Target, an acyl carrier protein from Paludisphaera: MIQSKTAANDFDGAMSAVSELIRTVSEKARTKVITPGTLLLEDLALDSLDMVRVVMLIEDRYGVSLDLDVVAEMKSVDDVARSLVQQSRSAA

Starting design, an antibody Fv: VH: EVQLVQSGAEVKKPGESLKISCKGSGYDRYGPYWGWVRQMPGEGLEWLGIIIIIFNDAKYSPSFQGQVTISVDKSINTAYLHWSSLKASDTAMYFCARYFDGAGSIERLAKLKQPWGQGTLVTVSS VL: EIQMTQSPSTLSASVGDRVTITCRASQSVGSYLAWYQQKPGKAPKLLIYKASTLQSGVPSRFSASGSGTEFTLTISGLQPDDFATYYCQQSYSAHFAFGQGTKVEIK

Predicted structure:
């Protein structure tokens, strides 16, 4: 059995998933401590290209479609995790 | 099917402004980037820049930074390339495309299309 | 910025030949590498994405391999339709640079 959809259905699982994907996308972020309050641009130096890749990887891995208006306004890691939780529950 | 249709050929003088367009029609999922490529007569492809559509954020080749502006009007699914002051050296064929990169699984990427416009010939001469 | 260098710049080949084009990046681009075919007066056509995956509708005589800094495109059994110019392009960094191109000509 393979599938991580259940891991994204709660906040702690979504935080773990998002943190992993951020580190996949950004070499600079791989050594940084990531918490819900961590800022995407200011703390992790994720630019718009990095964020597009994070979004695409989330949508691909978890079979969701994030709300792009919400994506455009994301500032912290918990913003991403909450969006993933919301869309994972809607897809269920 | 996704198609990109570019505005027609242009003949301009140095110092004039110009905005060419690239209109998308139909579709399923696009790649996240709308980009422009220059090809001077007899030359290779030169990447001008992209706009990252979600963030409305344009990135430019260092060679073109400050010389052109890339924009998108999402309401009419159209990208633009704009010169405020043309030079004779801007004479070239210009292509637009909706790109994707290698982010994601092969299954997802196989569903994406990378449409290209037909090209817009811009001639700048005195 | 990442520079992409193709070799050879031009090659002459006959129908039925096997040709190999190489593309080298000045820094690792992982698998963020695409190959394009362009014929005169036409827009480029995507052949390969993610370093080695054929785009839908591209004939199986095209194949590609590589990761990091070194990439190859191979045409096995060259056809008349394959005489064109080929470009690699990286999309790892925001400067999605092309190689300078490889023209495949009739011998």
């Amino acid at each position: 059995m393979i599938q991580s959809k259940t891991a994204a259905n709660d906040f702690d699982g979504a935080m773990s998933a998002v943190s992993e994907l951020i580190r996949t996308v950004s070499e600079k972020a791989r050594t940084k401590v990531i918490t819900p309050g961590t800022l995407l641009l200011e703390d992790l130096a994720l630019d718009s290209l990095d964020m597009v890749r994070v979004v695409m990887l989330i949508e691909d891995r978890y079979g969701v479609s994030l709300d792009l208006d919400v994506v455009a306004e994301m500032k912290s890691v918990d913003d991403v995790a909450r969006s993933l939780v919301q869309q994972s529950r809607s897809a269920a | 099917e996704v198609q990109l249709v570019q505005s027609g050929a242009e003949v301009k003088k140095p110092g004039e402004s110009l905005k060419i367009s690239c209109k998308g029609s139909g579709y399923d999922r696009y790649g996240p980037y709308w980009g422009w490529v220059r090809q001077m007569p007899g030359e290779g492809l030169e990447w001008l820049g992209i706009i990252i559509i979600i963030f409305n954020d344009a990135k430019y080749s260092p060679s073109f930074q400050g010389q052109v502006t890339i924009s998108v009007d999402k309401s009419i699914n159209t990208a633009y390339l704009h010169w405020s002051s043309l030079k004779a050296s801007d004479t070239a064929m210009y292509f637009c495309a909706r790109y994707f990169d290698g982010a994601g699984s092969i299954e997802r990427l196989a569903k994406l299309k990378q449409p290209w416009g037909q090209g817009t010939l811009v001639t700048v001469s005195s | 910025e990442i520079q992409m260098t193709q070799s050879p710049s031009t090659l002459s080949a006959s129908v039925g030949d096997r040709v190999t084009i190489t593309c080298r990046a000045s820094q690792s681009v992982g698998s963020y590498l695409a190959w394009y075919q362009q014929k005169p007066g036409k827009a480029p056509k995507l052949l390969i994405y993610k370093a080695s995956t054929l785009q839908s509708g591209v004939p199986s005589r095209f194949s590609a391999s590589g990761s990091g800094t070194e990439f190859t495109l191979t045409i096995s059994g060259l056809q008349p339709d394959d005489f064109a110019t080929y470009y690699c392009q990286q999309s790892y960094s925001a400067h999605f640079a092309f190689g300078q191109g490889t023209k495949v000509e009739i011998k």

The site is mostly helical. Leu49, Met51, Val52, Met56, Leu68, Val71 and Ala72 form a hydrophobic surface, bordered by Ser48, the positive Arg53 and the negative Glu59 and Asp60. Target residues carry no prefix, while H: and L: mark the binder's heavy and light chains, each numbered sequentially. All structures and outcomes here are computed, and none has been tested experimentally.

The starting design is our first working design. Its CDR-H1 and CDR-H2 cover the hydrophobic surface, CDR-H3 spans the charged residues, and the light chain meets Arg53.

Trial 1 combines H:p.Phe55Met and L:p.Tyr32Pro, and the model says they greatly weaken the interface. In CDR-H2, the ring of H:Phe55 lies against Ser48, Met51, Val52, Val71 and Ala72. Methionine is also hydrophobic, but slimmer and more flexible, and keeps only Ser48 and Met51. In CDR-L1, proline gives up the tyrosine's contact with Arg53.

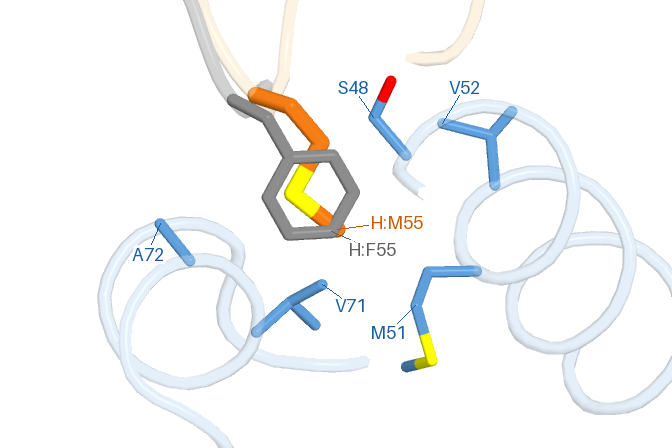
H:p.Phe55Met beside Ser48, Met51, Val52, Val71 and Ala72, with the old side chain gray, the new one orange and target residues blue. Here and below, any dashes link polar atoms that lie close in one sampled model; the text goes by what most predictions agree on, which may be fewer bonds.

Trial 2 makes H:p.Tyr33Gly, H:p.Asp57Glu and L:p.Tyr32Asn. Versus the working design, this variant is probably an equally good binder, and it is not kept. H:Tyr33 in CDR-H1 had covered Leu49 and Val52, and L:Tyr32 had rested on Arg53. Neither replacement holds a steady contact, so both rings look dispensable here. In CDR-H2, glutamate preserves the aspartate's charge and its hydrogen bond to Ser48.

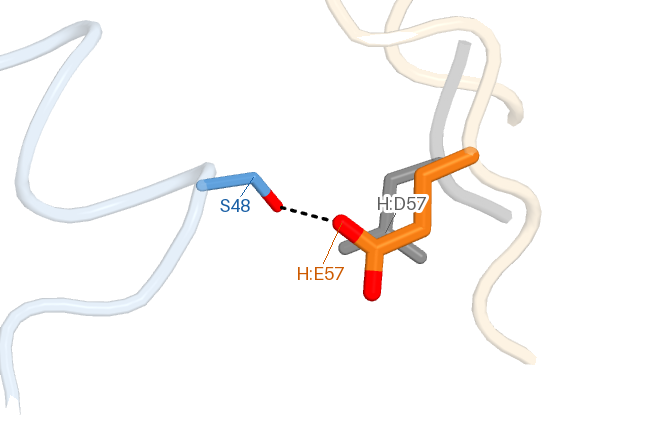
H:p.Asp57Glu beside Ser48.

Trial 3 brings H:p.Phe55Asn, H:p.Gly104Arg and L:p.Tyr32Glu, and the variant is predicted to lose much of its affinity. H:Gly104 in CDR-H3 only grazes Leu57 and Asp60, whereas arginine reaches Met56 and forms salt bridges with Glu59 and Asp60. But H:Asn55 trades the ring's broad packing for a hydrogen bond to Ser48, and L:Glu32 loses Arg53. The new charge pairs apparently cannot repay those losses.

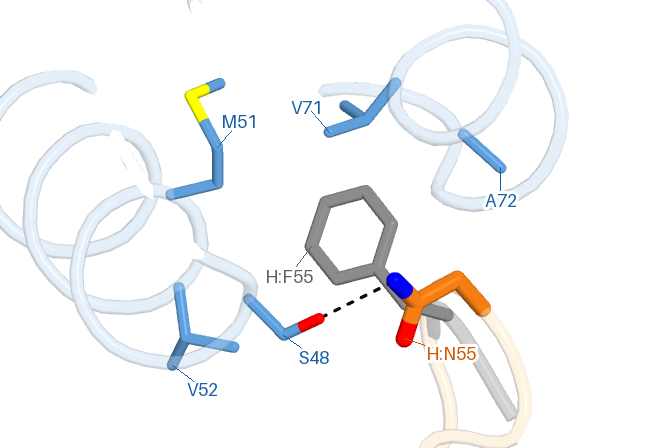
H:p.Phe55Asn beside Ser48, Met51, Val52, Val71 and Ala72.

Trial 4 pairs H:p.Phe55Ile with H:p.Asp101Arg. According to the prediction, they make the binder far worse at holding the target. The model cannot place it reliably, so there are no new contacts to read. Chemistry suggests two problems: isoleucine lacks the ring's reach, and CDR-H3 now carries a positive charge where H:Asp101 formed a salt bridge with the positive Arg53.

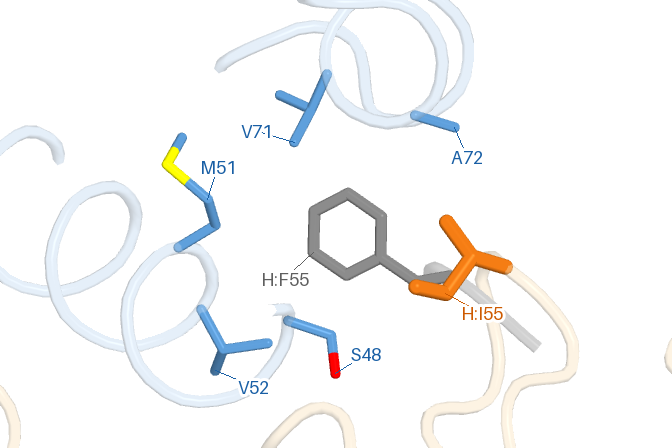
H:p.Phe55Ile, laid onto the earlier design's pose, beside Ser48, Met51, Val52, Val71 and Ala72.

Trial 5 looks at H:p.Asp57Leu and H:p.Ser105Lys, and the predicted call is reduced binding. Leucine's side chain cannot hydrogen-bond to Ser48. In CDR-H3, H:Ser105 bonds to Asp60 through both backbone and side chain, while lysine, despite its complementary charge, merely brushes Leu57. H:Phe55 also slips off Val71.

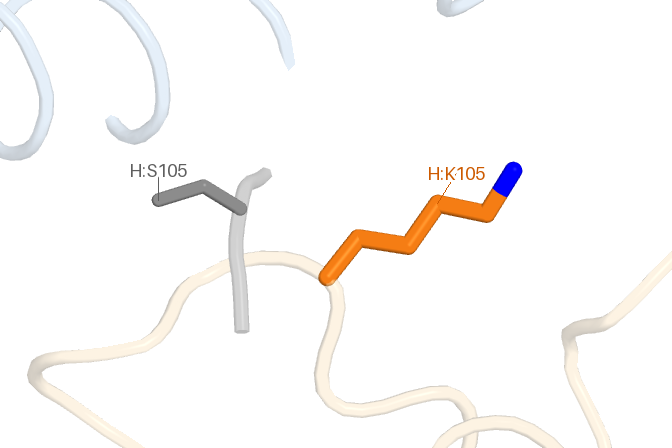
H:p.Ser105Lys, with the old binder laid onto the new pose and no target residue near enough to draw.

Trial 6 tries H:p.Asp57Asn and H:p.Ser105Pro, which the model says severely weaken the interface. Asparagine keeps the aspartate's contacts with Ser48, though not its charge. Proline still touches Asp60, but has neither a hydroxyl nor a backbone NH to donate. The lost hydrogen bonds are a plausible cause, although the neutralized charge could also matter.

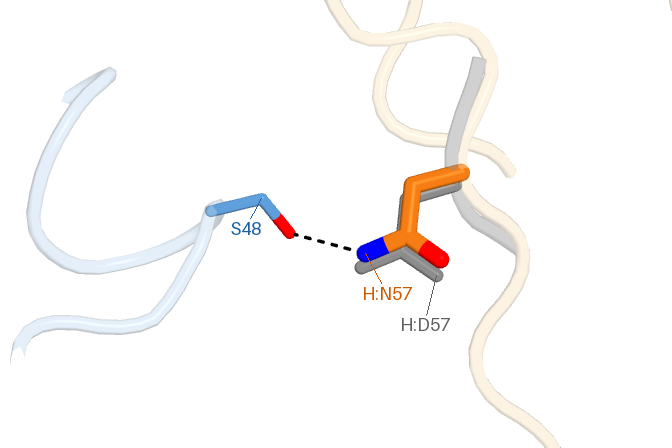
H:p.Asp57Asn beside Ser48.

Trial 7 makes H:p.Arg29Tyr, L:p.Ser91Tyr and L:p.Tyr92Thr. Against the working design, this is probably the weaker binder. Neutral tyrosine cannot replace the CDR-H1 salt bridge from H:Arg29 to Glu59. In CDR-L3, both swapped positions lose their backbone hydrogen bonds to Arg53. The pose shifts, and a new contact between L:Ala94 and Leu49 seems poor compensation.

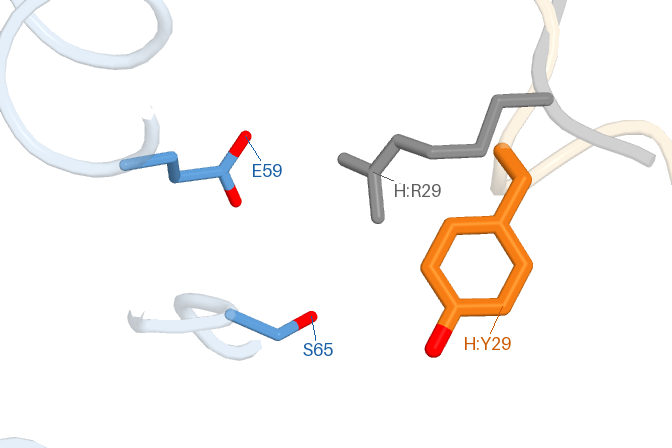
H:p.Arg29Tyr with Glu59 and Ser65.

Trial 8 combines H:p.Ile52Gln and H:p.Phe55Ser, and affinity is expected to fall steeply. H:Ile52 normally sits against Ser48 and Leu49, so both swaps turn hydrophobic CDR-H2 contacts polar. The binder lands elsewhere, with H:Ser55 bonding to the backbone of Thr31 and H:Gln52 skimming the residues around it. Polar groups seem to offer the original surface too little.

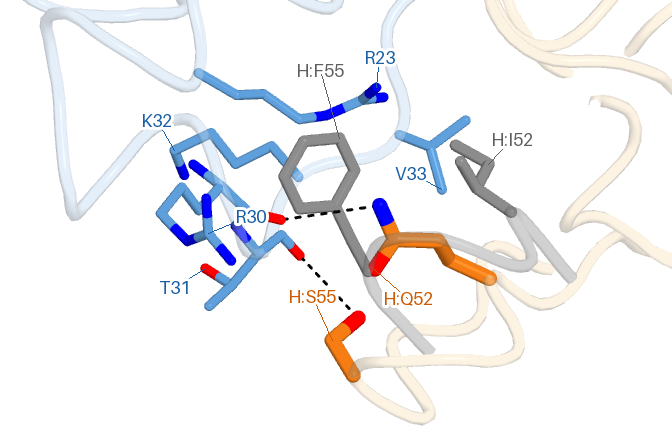
H:p.Phe55Ser and H:p.Ile52Gln near Arg23, Arg30, Thr31, Lys32 and Val33, with the old binder laid onto the new pose.

Trial 9 brings H:p.Gly104Leu, L:p.Ser31Thr and L:p.Ser93Thr. According to the prediction, they make the binder better at holding the target, and all three enter the working design. Where glycine had no side chain to offer, leucine settles against Met56 and Asp60, and H:Asp101 now packs against Arg53 too. As before, L:31 has no steady contact and L:93 only grazes Leu49. Leucine covering the greasy Met56 is the likeliest explanation, though it is not tested alone.

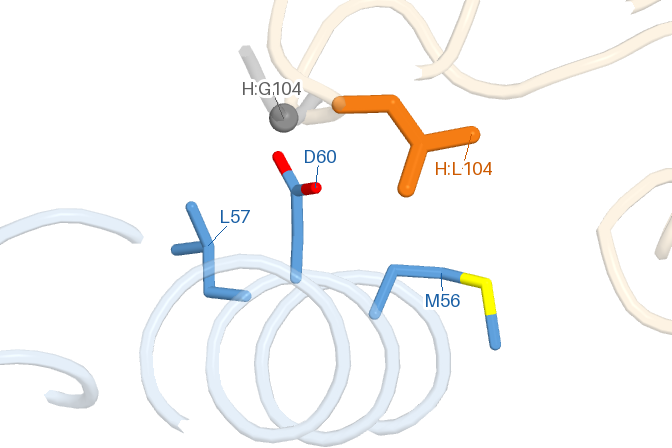
H:p.Gly104Leu beside Met56, Leu57 and Asp60.

Trial 10 looks at H:p.Tyr27Met, H:p.Arg108Leu and L:p.Ser91Asp, and the predicted call is weaker binding. H:Arg108 in CDR-H3, which began paired with Glu59, now forms a salt bridge with Asp60. Leucine replaces that with packing on Met56 and Asp60, while H:Leu104 loses Asp60. H:Met27 drops a faint touch on Leu68, and L:Asp91 keeps the backbone bond to Arg53. Leaving Asp60 without its positive partner may be the main cost.

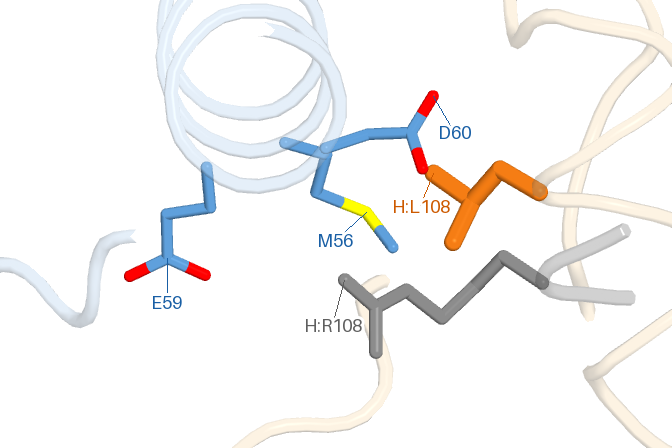
H:p.Arg108Leu beside Met56, Glu59 and Asp60.

Trial 11 pairs H:p.Ile52Val with H:p.Asp101His, and the model says the interface is much weaker. The smaller valine keeps Ser48 but exchanges Leu49 for Val52. Histidine still packs against Arg53 and hydrogen-bonds to it, but the salt bridge is gone. A hydrogen bond may be a poor substitute for opposite charges here.

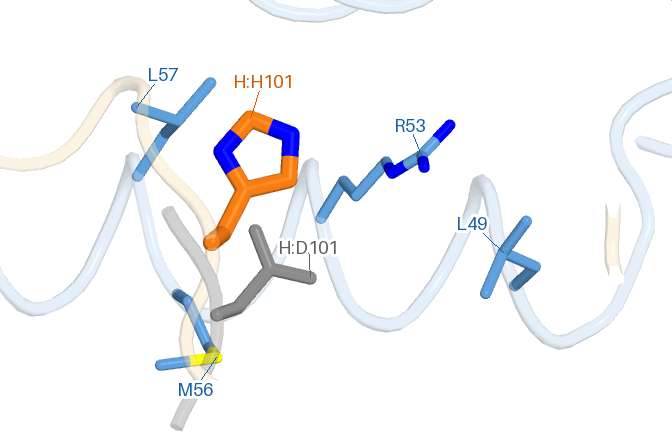
H:p.Asp101His among Leu49, Arg53, Met56 and Leu57.

Trial 12 makes H:p.Asp101Glu and H:p.Gly102Gln. Versus the working design, this variant is probably the stronger binder, and both swaps are carried forward. Glutamate, a carbon longer than aspartate, keeps the salt bridge with Arg53 and also touches Met56. H:Tyr30 gains Glu59, and H:Ile52 gains Val52. H:Gln102, like the glycine, has no steady contact, but it could help by restricting the loop's shape.

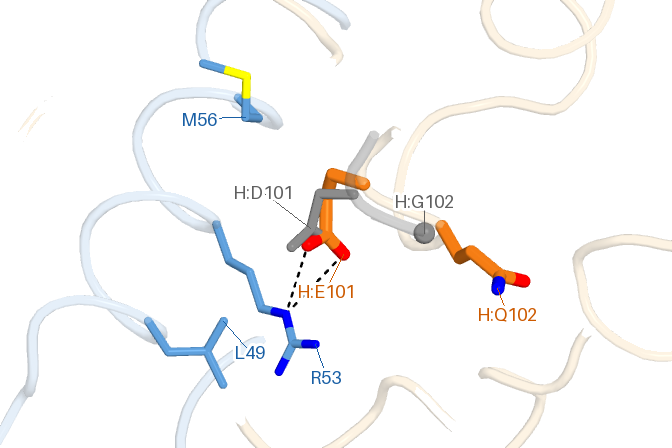
H:p.Asp101Glu and H:p.Gly102Gln near Leu49, Arg53 and Met56.

Trial 13 combines H:p.Tyr33Gln, H:p.Glu101Trp and L:p.Tyr92Trp, and a large loss of affinity is predicted. H:Trp101 spreads over Leu49, Val52, Arg53 and Met56, but cannot form a salt bridge. H:Gln33 lets go of Leu49 and Val52, while L:Trp92 keeps its backbone bond to Arg53 and adds packing. The pose shifts, and H:Arg29 loses Glu59, Ser65 and the backbone of Leu66, with H:Arg108 picking up Glu59. Extra bulk apparently does not make up for the disturbed polar contacts.

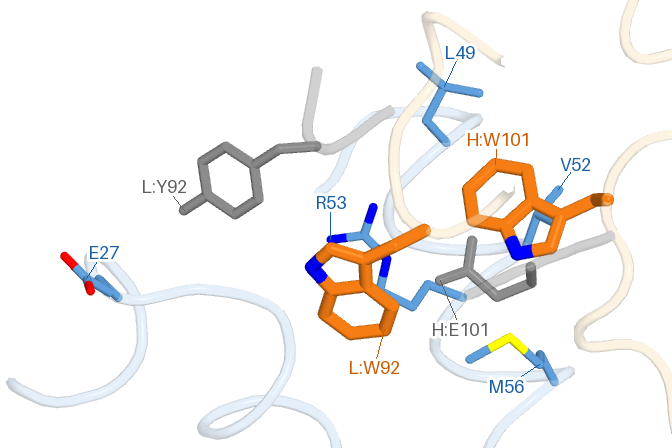
H:p.Glu101Trp and L:p.Tyr92Trp near Glu27, Leu49, Val52, Arg53 and Met56.

Trial 14 tries H:p.Asp57Leu, L:p.Tyr32Ala and L:p.Thr93Ala. According to the prediction, they leave the binder much worse at holding the target. Leucine again forfeits the hydrogen bond to Ser48, L:Ala32 loses Arg53, and L:Ala93 brushes Arg53 instead of Leu49. Since trial 2 tolerates losing L:Tyr32, suspicion falls on H:57, though the contacts do not fully explain so large a drop.

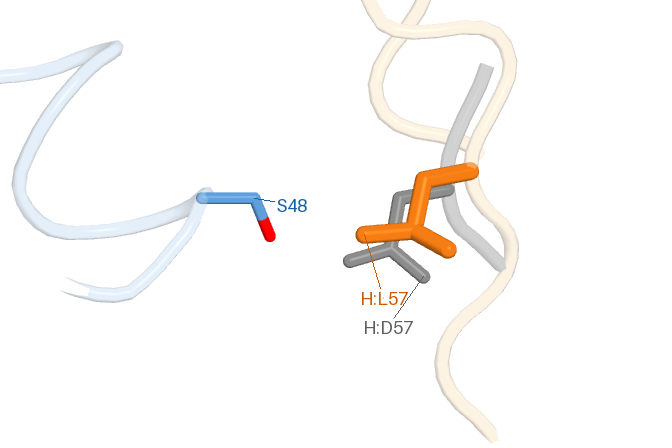
H:p.Asp57Leu beside Ser48.

Trial 15 looks at H:p.Glu101Asp, H:p.Ala103Phe and L:p.Thr93Ser, and the predicted call is reduced binding. Aspartate retains the contacts with Arg53 and Met56, so reaching Met56 does not require glutamate. L:Ser93 still grazes Leu49. In CDR-H3, H:Ala103 had only skimmed Leu57, whereas phenylalanine reaches Thr24, Val25 and Arg53, and L:Tyr32 loses Arg53. The ring may crowd that corner, but the contacts give no clear cause.

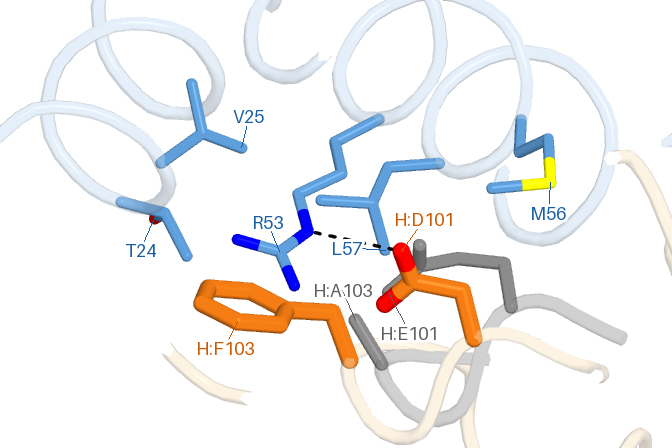
H:p.Glu101Asp and H:p.Ala103Phe near Thr24, Val25, Arg53, Met56 and Leu57.

Trial 16 pairs H:p.Phe55Val with H:p.Arg108Gly, and the model says they weaken the interface sharply. Valine only skims Ser48 and Val52, leaving the rest of the ring's patch behind, and glycine gives up the salt bridge with Asp60. H:Arg29 also loses Ser65, and H:Tyr30 moves from Glu59 to Met56. Shrinking both side chains probably loosens the hydrophobic and charged contacts together.

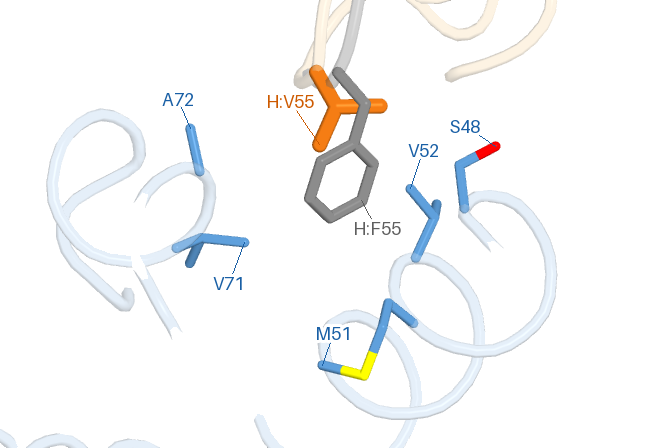
H:p.Phe55Val beside Ser48, Met51, Val52, Val71 and Ala72.

The best design overall comes from trial 12 and carries H:p.Asp101Glu, H:p.Gly102Gln, H:p.Gly104Leu, L:p.Ser31Thr and L:p.Ser93Thr. It is predicted to bind far better than the start, with a confidently modelled interface.

Final design: VH: EVQLVQSGAEVKKPGESLKISCKGSGYDRYGPYWGWVRQMPGEGLEWLGIIIIIFNDAKYSPSFQGQVTISVDKSINTAYLHWSSLKASDTAMYFCARYFEQALSIERLAKLKQPWGQGTLVTVSS VL: EIQMTQSPSTLSASVGDRVTITCRASQSVGTYLAWYQQKPGKAPKLLIYKASTLQSGVPSRFSASGSGTEFTLTISGLQPDDFATYYCQQSYTAHFAFGQGTKVEIK

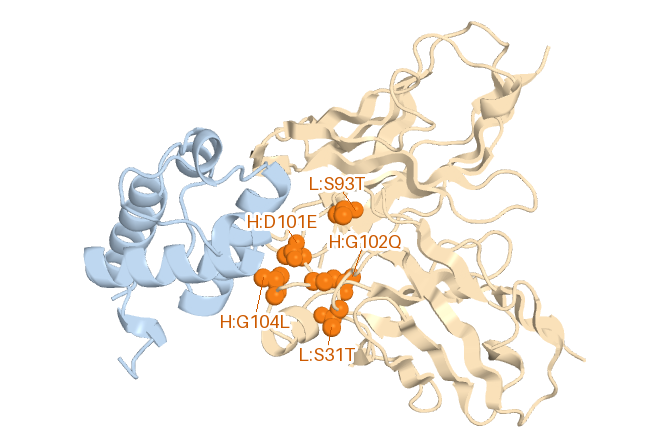
The whole final complex, with the target pale blue, the binder pale orange and side chains that differ from the start as orange spheres.

What does this target want? Swaps always come in groups here, so each preference is an inference. The predictions favor hydrophobic cover in two places: phenylalanine at H:55 over Met51, Val52, Val71 and Ala72, supported by H:Ile52, and leucine at H:104 against Met56.

Around that, they favor matched polar partners. Arg53 suits an acid at H:101, with glutamate in the best design, plus backbone hydrogen bonds from L:91 and L:92. Glu59 and Asp60 suit arginines at H:29 and H:108, with H:Ser105 bonding to Asp60. Ser48 suits aspartate or glutamate at H:57. The tyrosines at H:33 and L:32 look more negotiable.

The predictions argue against smaller or polar replacements for H:Phe55, removing the negative charge at H:57 or H:101, proline or lysine at H:105, and trading a salt bridge for extra packing.